The target, a phage tail assembly protein from an unclassified Duganella, possibly a single domain of it: MEFSSTKILPIGFTHNGQKITQVTARPVKVRHSIEAVEELGANVSQARLQIGIEARQVRFEGVPEEEYKIDMLLNLADADYAVVVAAIDEAEKKQKAPKPA

The starting design, a 92-residue minibinder: SDEEERAKRVAKKALKKIKKKIKKDPKIKKAAEDKSVFPQFFPVTIDDDGDEYFVLFAVWVDDNGKIVLSAIVREIGGGRTKVFQFEFTLDD

A model of the two together, with the target as the first chain:
């Protein structure tokens, strides 16, 4: 739950007149994968499904939860997307696998 | 990348492990008859050189009756999720 990584987008984007430059990523959960598949449907491409899953594990500072959409990742500049990927990788590395009983 | 190639190998191992179960699943057989687009999910755990992977297959049947899968792969305790796609027919 507390495993997260926050990074600054080098380019950023505008949402409702506000410049958005900060992303926070958390480790993926099974629900992120299931929800992405159910939203995107049977004909989704590999790349679009990958982005759909990633969109569920990141949030942008200044974008309310109810306004957040997968298109925000799809519309990122390549340099910003690289930072999102780096944030995800860092958050995943912070999480430890549960030990057996 | 090397991580992507490894994840793809893991996805292929996972598919070999679960393919028969998918083909026999009553919901998959019904979807093939009704040409449903509703996905069914099949989880698989794979060990690859001592590292554990979780693979979730999202499975549906296309308009032609072909089984289509997205393999959603992650290393347990590792980096970001990778996605791969596969297809086969029920009669293969």

The site was mostly helical, and the binder met it with four strands and their loops. Binder P39, F41 and A58 gathered around target V37, with F41 also reaching target I34. Binder F54 lay on target V30, W60 on target A42, and I72 on target S33, L49 and I53. Binder R80, T81, V83 and Q85 ran along the target from D89 and E54, past Q50 and Q46, to the loop at V44.

All structures and binding outcomes here were predicted from modeled interfaces, and none was measured. Each variant was compared with the parent sequence, meaning the best design up to that point. Edits always refer to the binder.

## Variant 1: G79P

Binder G79 sat in a loop and only grazed target D89 and E92. With G79P, predicted binding fell sharply, and the edit was dropped.

The variant had no reliable bound structure. Glycine allows backbone angles that proline cannot adopt, and proline lacks an amide hydrogen. The edit may therefore have distorted the loop that presented binder R80 to the target.

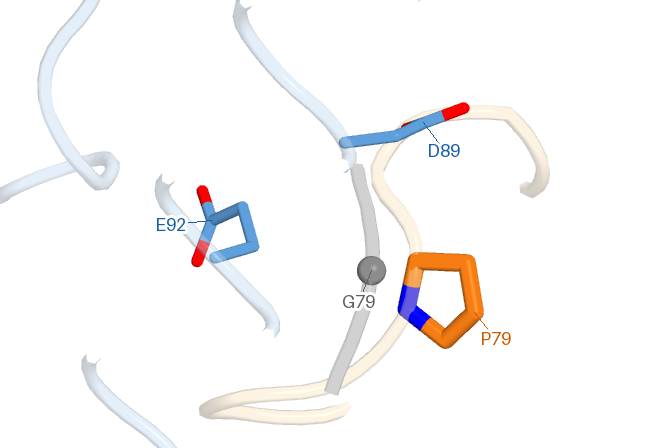
G79P near target D89 and E92, with the old side chain in gray, the new one in orange and target residues in blue. These views use one predicted model apiece and draw its polar contacts as dashes; a bond that most other predictions lack is treated as absent in the text.

## Variant 2: W60E, I72L and K82M

Binder W60 rested on target A42, I72 lay against target S33, L49 and I53, and K82 brushed target Q50. With these three edits, affinity was expected to decrease, so the parent sequence stayed.

The binder could not be placed with confidence. Exchanging a broad aromatic ring for a carboxylate could have removed useful packing, and leucine differs from isoleucine in both shape and strand preference. No single edit could be blamed.

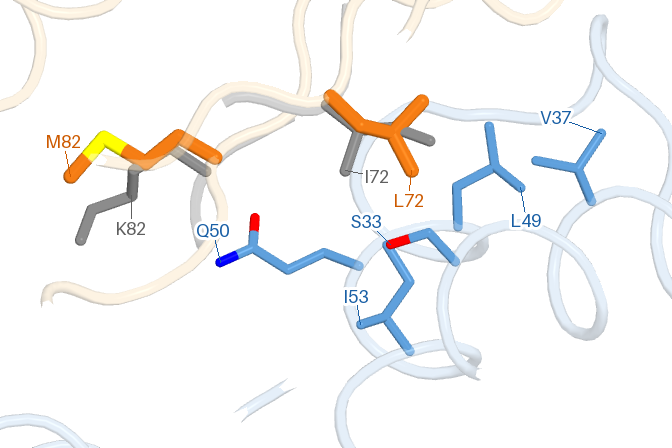
I72L and K82M with target S33, V37, L49, Q50 and I53.

## Variant 3: R80L

Binder R80 formed a salt bridge with target E54, packed against target V85 and I88, and made a backbone hydrogen bond to target D89. All told, the R80L variant was predicted to bind about as well as the parent sequence, and it was not adopted.

Leucine gave up the salt bridge and hydrogen bond but lay against target V85, I88 and D89. Nonpolar packing apparently made up for the lost polar contacts, suggesting that a positive charge was dispensable here.

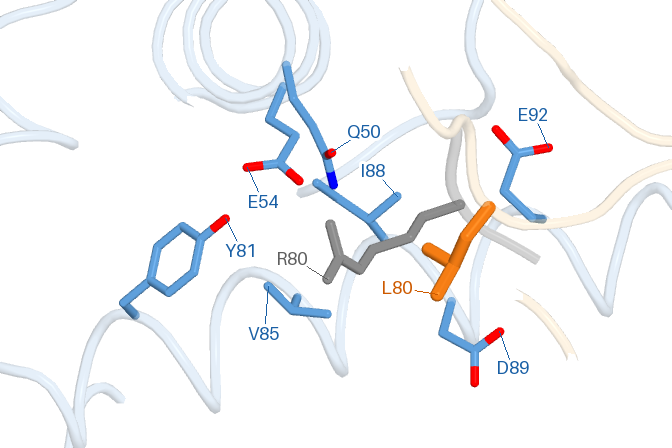
R80L among target residues including E54, V85, I88 and D89.

## Variant 4: F41W, S70K and R74Y

Binder F41 covered target I34 and V37, while S70 and R74 made only glancing contact with target L49 and V28, respectively. In this binder, the three edits together reduced predicted binding and were discarded.

No dependable pose emerged. Every replacement added bulk or a rigid ring to the binding face, so crowding was plausible, though its source could not be located.

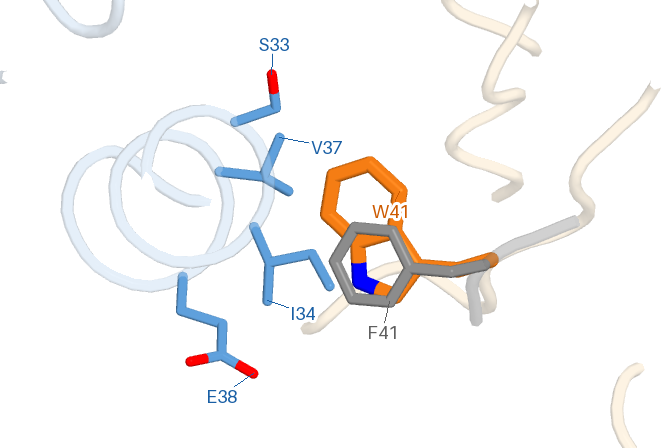
F41W beside target S33, I34, V37 and E38, with the variant laid onto the parent's pose.

## Variant 5: A58E

Binder A58, on the second strand, pointed its methyl group at target V37. A58E brought a large loss in predicted affinity, and alanine was retained.

The model gave no convincing complex. Glutamate probably forced a longer, charged side chain into a snug nonpolar contact, where it would shed water without finding a partner.

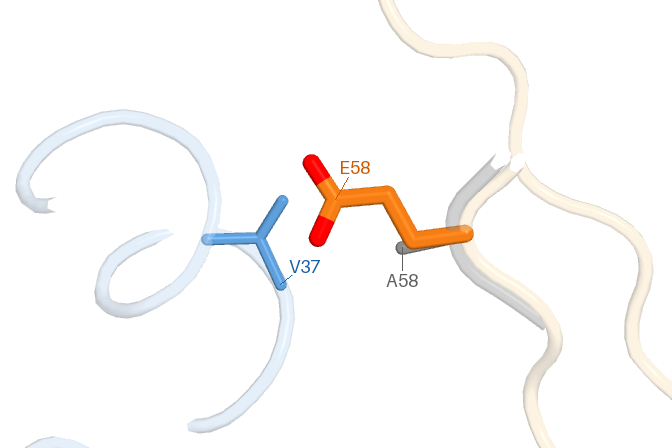
A58E facing target V37, with the variant laid onto the parent's pose.

## Variant 6: Q85F

Binder Q85 hydrogen-bonded to the backbone of target V44 and leaned on target Q46. With Q85F, predicted binding stayed roughly level, and the parent sequence was unchanged.

Phenylalanine spread over target V44, S45 and Q46, and its backbone formed a hydrogen bond to Q46. The bond to target V44 disappeared, as did the packing of binder V83 on target Q46. These gains and losses seemed to cancel.

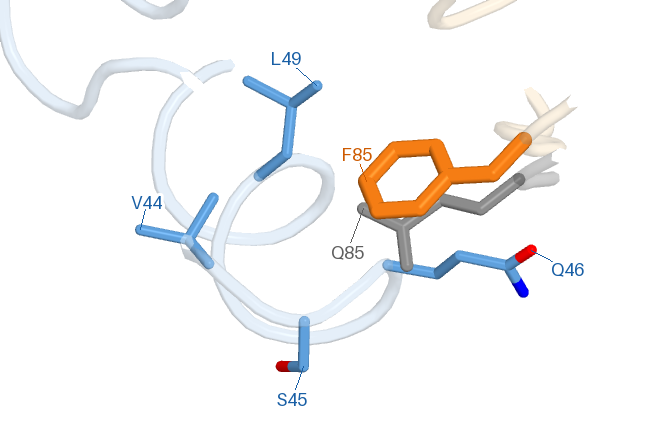
Q85F alongside target V44, S45, Q46 and L49.

## Variant 7: T81A

Binder T81, a loop residue, held target Q50 through a backbone hydrogen bond. Given T81A, affinity was expected to increase, and this variant became the parent sequence.

Alanine kept that bond, which needed no particular side chain. Binder R80 gained a hydrogen bond to target Q50, and binder Q85 gained one to the backbone of target Q46. Removing the branched threonine may have let this stretch settle more closely against the target.

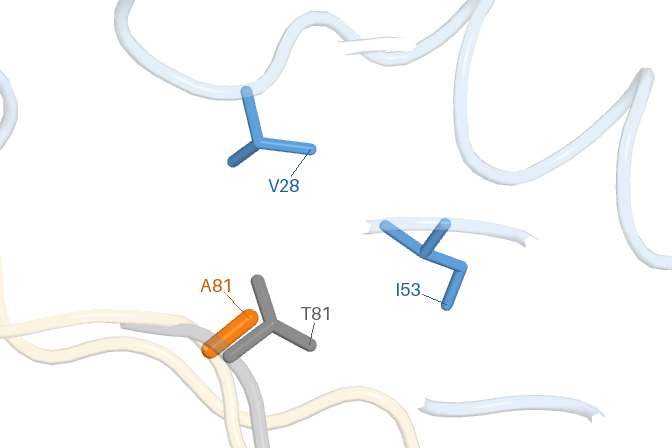
T81A near target V28 and I53.

## Variant 8: F84Y

Binder F84, on the fourth strand, scarcely reached target Q46. Overall, the F84Y variant was modeled to bind much like the parent sequence and was left behind.

Tyrosine made the same marginal contact. Neighboring side chains in a strand point in opposite directions, so with binder V83 and Q85 facing the target, the new hydroxyl probably had little chance to contribute.

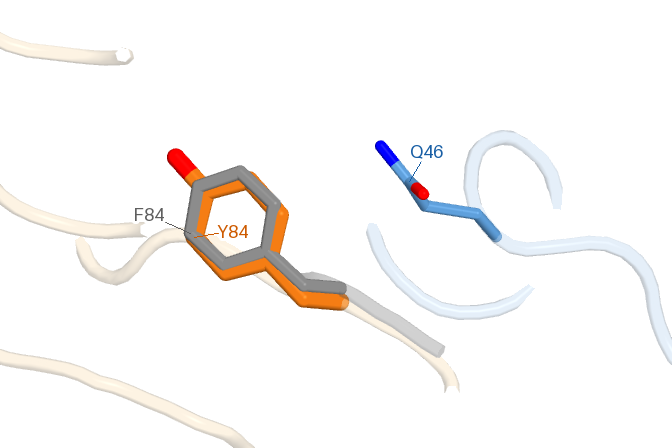
F84Y near target Q46.

## Variant 9: R74K

In the current parent sequence, binder R74 packed against target V28, formed a salt bridge with target E92 and hydrogen-bonded to target Q95. R74K boosted predicted binding and was carried forward with T81A.

Lysine preserved the V28 contact and the salt bridge and added packing against E92, although the bond to Q95 was lost. Elsewhere, binder F54 gained contact with target V30, while binder W60 drew away from target V37 and G41. The slimmer cation may have fitted better between a nonpolar residue and an acid, but the mixed contact changes left the cause uncertain.

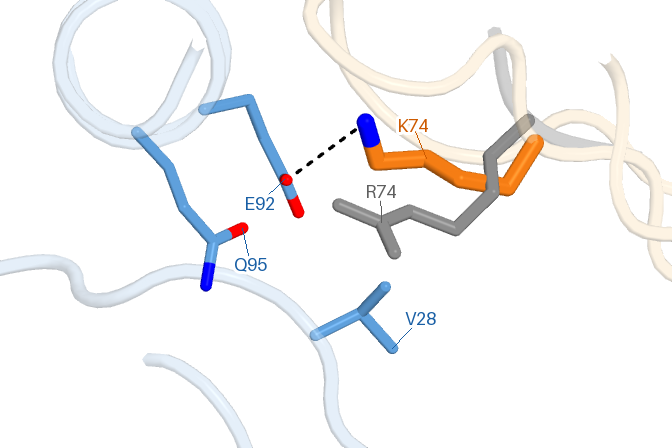
R74K with target V28, E92 and Q95.

## Variant 10: K8Y, W60F and A81P

Binder K8, in the first helix, had no lasting target contact. Binder W60 packed on target A42 and hydrogen-bonded to its backbone, and A81 made the backbone bond to target Q50. The predicted affinity loss from these edits was large, and none was kept.

Y8 remained off the interface. F60 still touched target A42 but lacked the indole NH for a hydrogen bond, while P81 kept the bond to target Q50 and reached target E92. Binder P39 and A58 both lost target V37, and I72 traded target S33 for L49. New contacts from binder F41 to target E38 and binder L56 to target S33 evidently did not compensate. The sheet seemed to have shifted, though the responsible edit was not isolated.

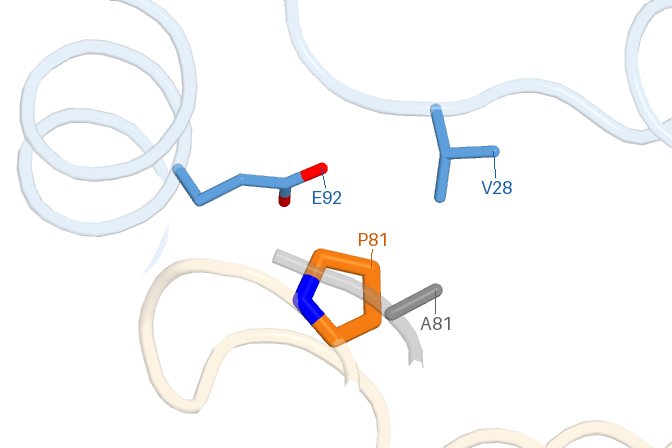
A81P near target V28 and E92.

## Variant 11: F38V, D62Q and Q85K

Binder F38 and D62 had no persistent target contacts, while Q85 bonded to the backbone of target V44 and rested on target Q46. With all three edits, predicted binding went up, and they entered the parent sequence together.

K85 hydrogen-bonded to the backbones of both target A42 and V44 while staying on Q46. A flexible side chain ending in an ammonium group suits the exposed carbonyls of a loop. Binder Q62 skimmed target A42 and N43, V38 stayed out of contact, and W60 regained target V37 and G41. Closer engagement of this target loop was a likely explanation, with the credit belonging to the set.

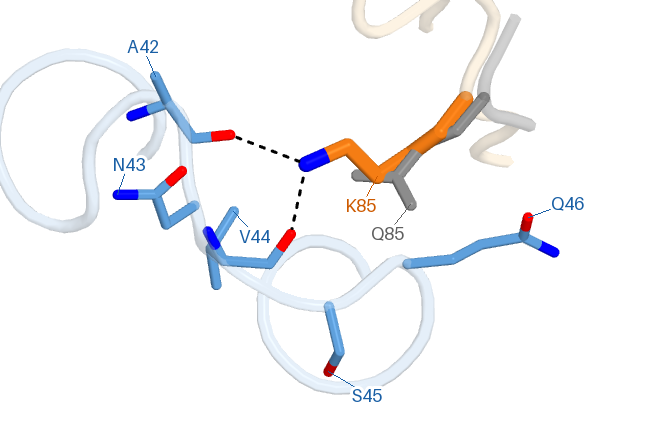
Q85K beside target A42, N43, V44, S45 and Q46.

## Variant 12: I72Q

Binder I72, on the third strand, now packed against target S33 and I53. With I72Q, affinity was expected to drop, so isoleucine stayed.

Glutamine hydrogen-bonded to target S33 and still touched I53. Binder F84 and K85 gained contacts with target Q46, but V83 lost its packing there and R80 lost its bond to target Q50. A new hydrogen bond probably could not repay the cost of burying a polar amide in place of a branched hydrocarbon.

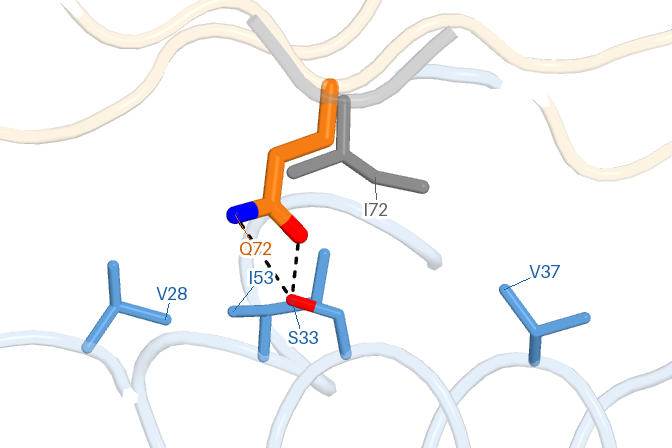
I72Q among target V28, S33, V37 and I53.

## Variant 13: V68Y, I72S and V83Y

Binder V68 lightly touched target A42, and I72 lay on target S33 and I53. Binder V83 packed against target Q46, L49 and Q50, with backbone hydrogen bonds to both glutamines. Taken together, the edits were predicted to weaken binding greatly and were rejected.

Y68 only brushed target A42 and N43, and S72 hardly reached target S33. Y83 packed on target Q50 and I53 but kept only the backbone bond to Q46. Binder R80 and A81 also lost their bonds to target Q50. Serine may have left a cavity while tyrosine pushed the neighboring strand out of place, although these effects were not separated.

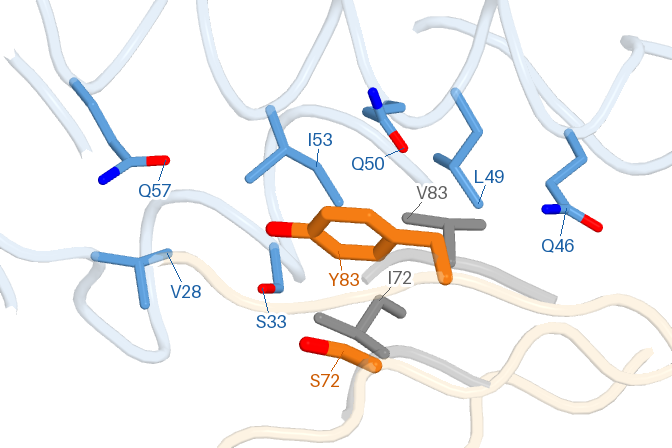
V83Y and I72S among target residues including S33, Q46, L49, Q50 and I53.

## Variant 14: F41L

Binder F41, on the first strand, spanned target I34 and V37. In this binder, F41L made little difference to predicted binding, and phenylalanine remained.

Leucine held only target I34, and binder P39 moved from target V37 to E38. This position apparently tolerated a smaller nonpolar side chain without needing an aromatic ring.

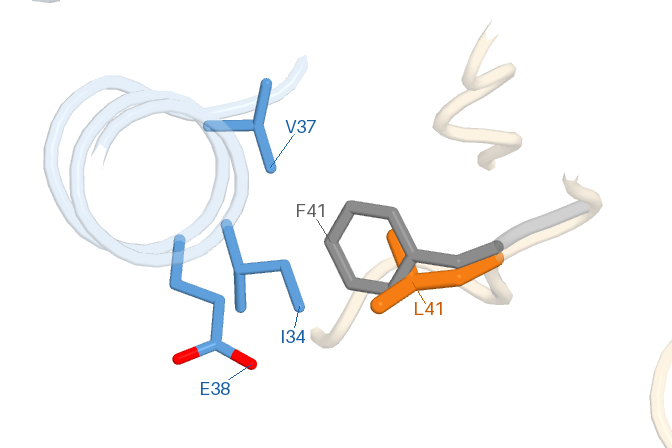
F41L against target I34, V37 and E38.

## Variant 15: V44T and R80Y

Binder V44 had no regular contact with the target. Binder R80 made a salt bridge to target E54, a hydrogen bond to target Q50 and a backbone bond to target D89, and packed on target V85 and I88. The pair gave a predicted affinity gain and joined the parent sequence.

Y80 hydrogen-bonded to target E54 and packed against E54, V85, I88 and D89. Binder E75 gained a salt bridge to target K96 and G79 a backbone bond to target E92, while K74 lost its packing on E92. Tyrosine plausibly combined the nonpolar coverage seen with leucine and a polar link to E54. Binder T44 stayed off the interface, but an indirect contribution could not be excluded.

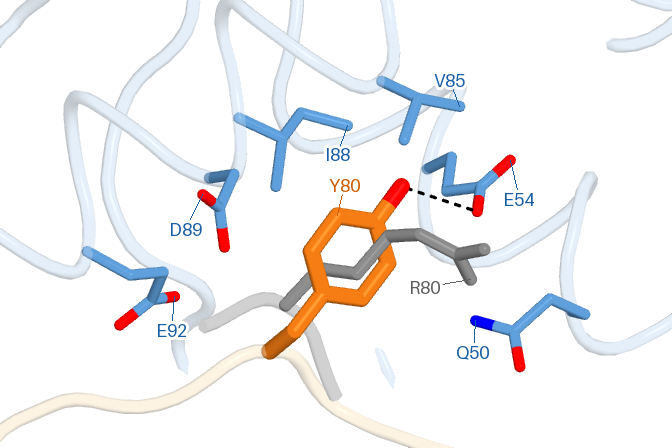
R80Y with target Q50, E54, V85, I88, D89 and E92.

## Variant 16: Y80D and K85W

Binder Y80 bonded to target E54 and covered target V85, I88 and D89. Binder K85 bonded to the backbones of target A42 and V44 and lay on target Q46. With Y80D and K85W, predicted binding went down, and neither edit was retained.

The binder adopted a different pose, in which D80 had no stable target contact and W85 packed against target P98, P100 and A101. Aspartate would have offered little nonpolar surface and faced two target acids, while tryptophan could not reproduce lysine's paired hydrogen bonds. Either change, or both, may have undermined the earlier pose.

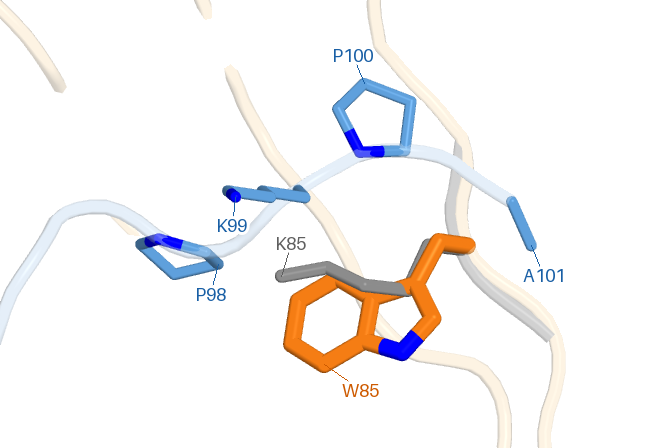
K85W near target P98, K99, P100 and A101, with the old binder laid onto the new pose.

## The resulting design and the target's preferences

The best design was variant 15: SDEEERAKRVAKKALKKIKKKIKKDPKIKKAAEDKSVVPQFFPTTIDDDGDEYFVLFAVWVQDNGKIVLSAIVKEIGGGYAKVFKFEFTLDD

It carried F38V, V44T, D62Q, R74K, R80Y, T81A and Q85K. Its interface was modeled with confidence and its predicted binding was far better than that of the starting design, although binder E3 sat close to the like-charged target D89.

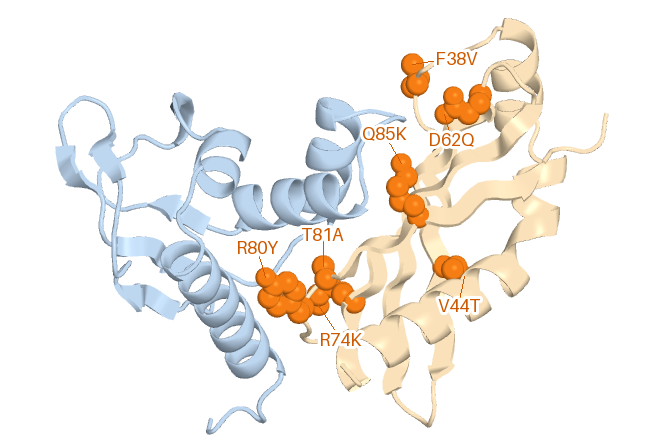
The whole final complex, with the target in pale blue, the binder in pale orange and side chains that differ from the start as orange spheres.

The predictions favored a nonpolar center on the binder: small A58 against target V37, phenylalanine or leucine at 41 against target I34, and isoleucine at 72 against target S33 and I53. Binder P39, F54 and W60 extended this surface. Compact A81 and V83 accompanied the backbone hydrogen bonds to target Q50 and Q46, and glycine suited the loop at 79.

Around that center, the favored binder side chains combined packing with a polar tip. Lysine at 74 lay on target V28 and paired with target E92, near the salt bridge from binder E75 to target K96. Tyrosine at 80 covered target V85 and I88 while bonding to E54, and lysine at 85 reached the backbone of target A42 and V44. Those last two arrived alongside other edits, so their individual value was less certain.

The predictions argued most directly against proline at binder position 79, an acid at 58 and a polar amide at 72. Combined edits also cautioned against replacing W60, enlarging V83, or putting an acid at 80 together with tryptophan at 85.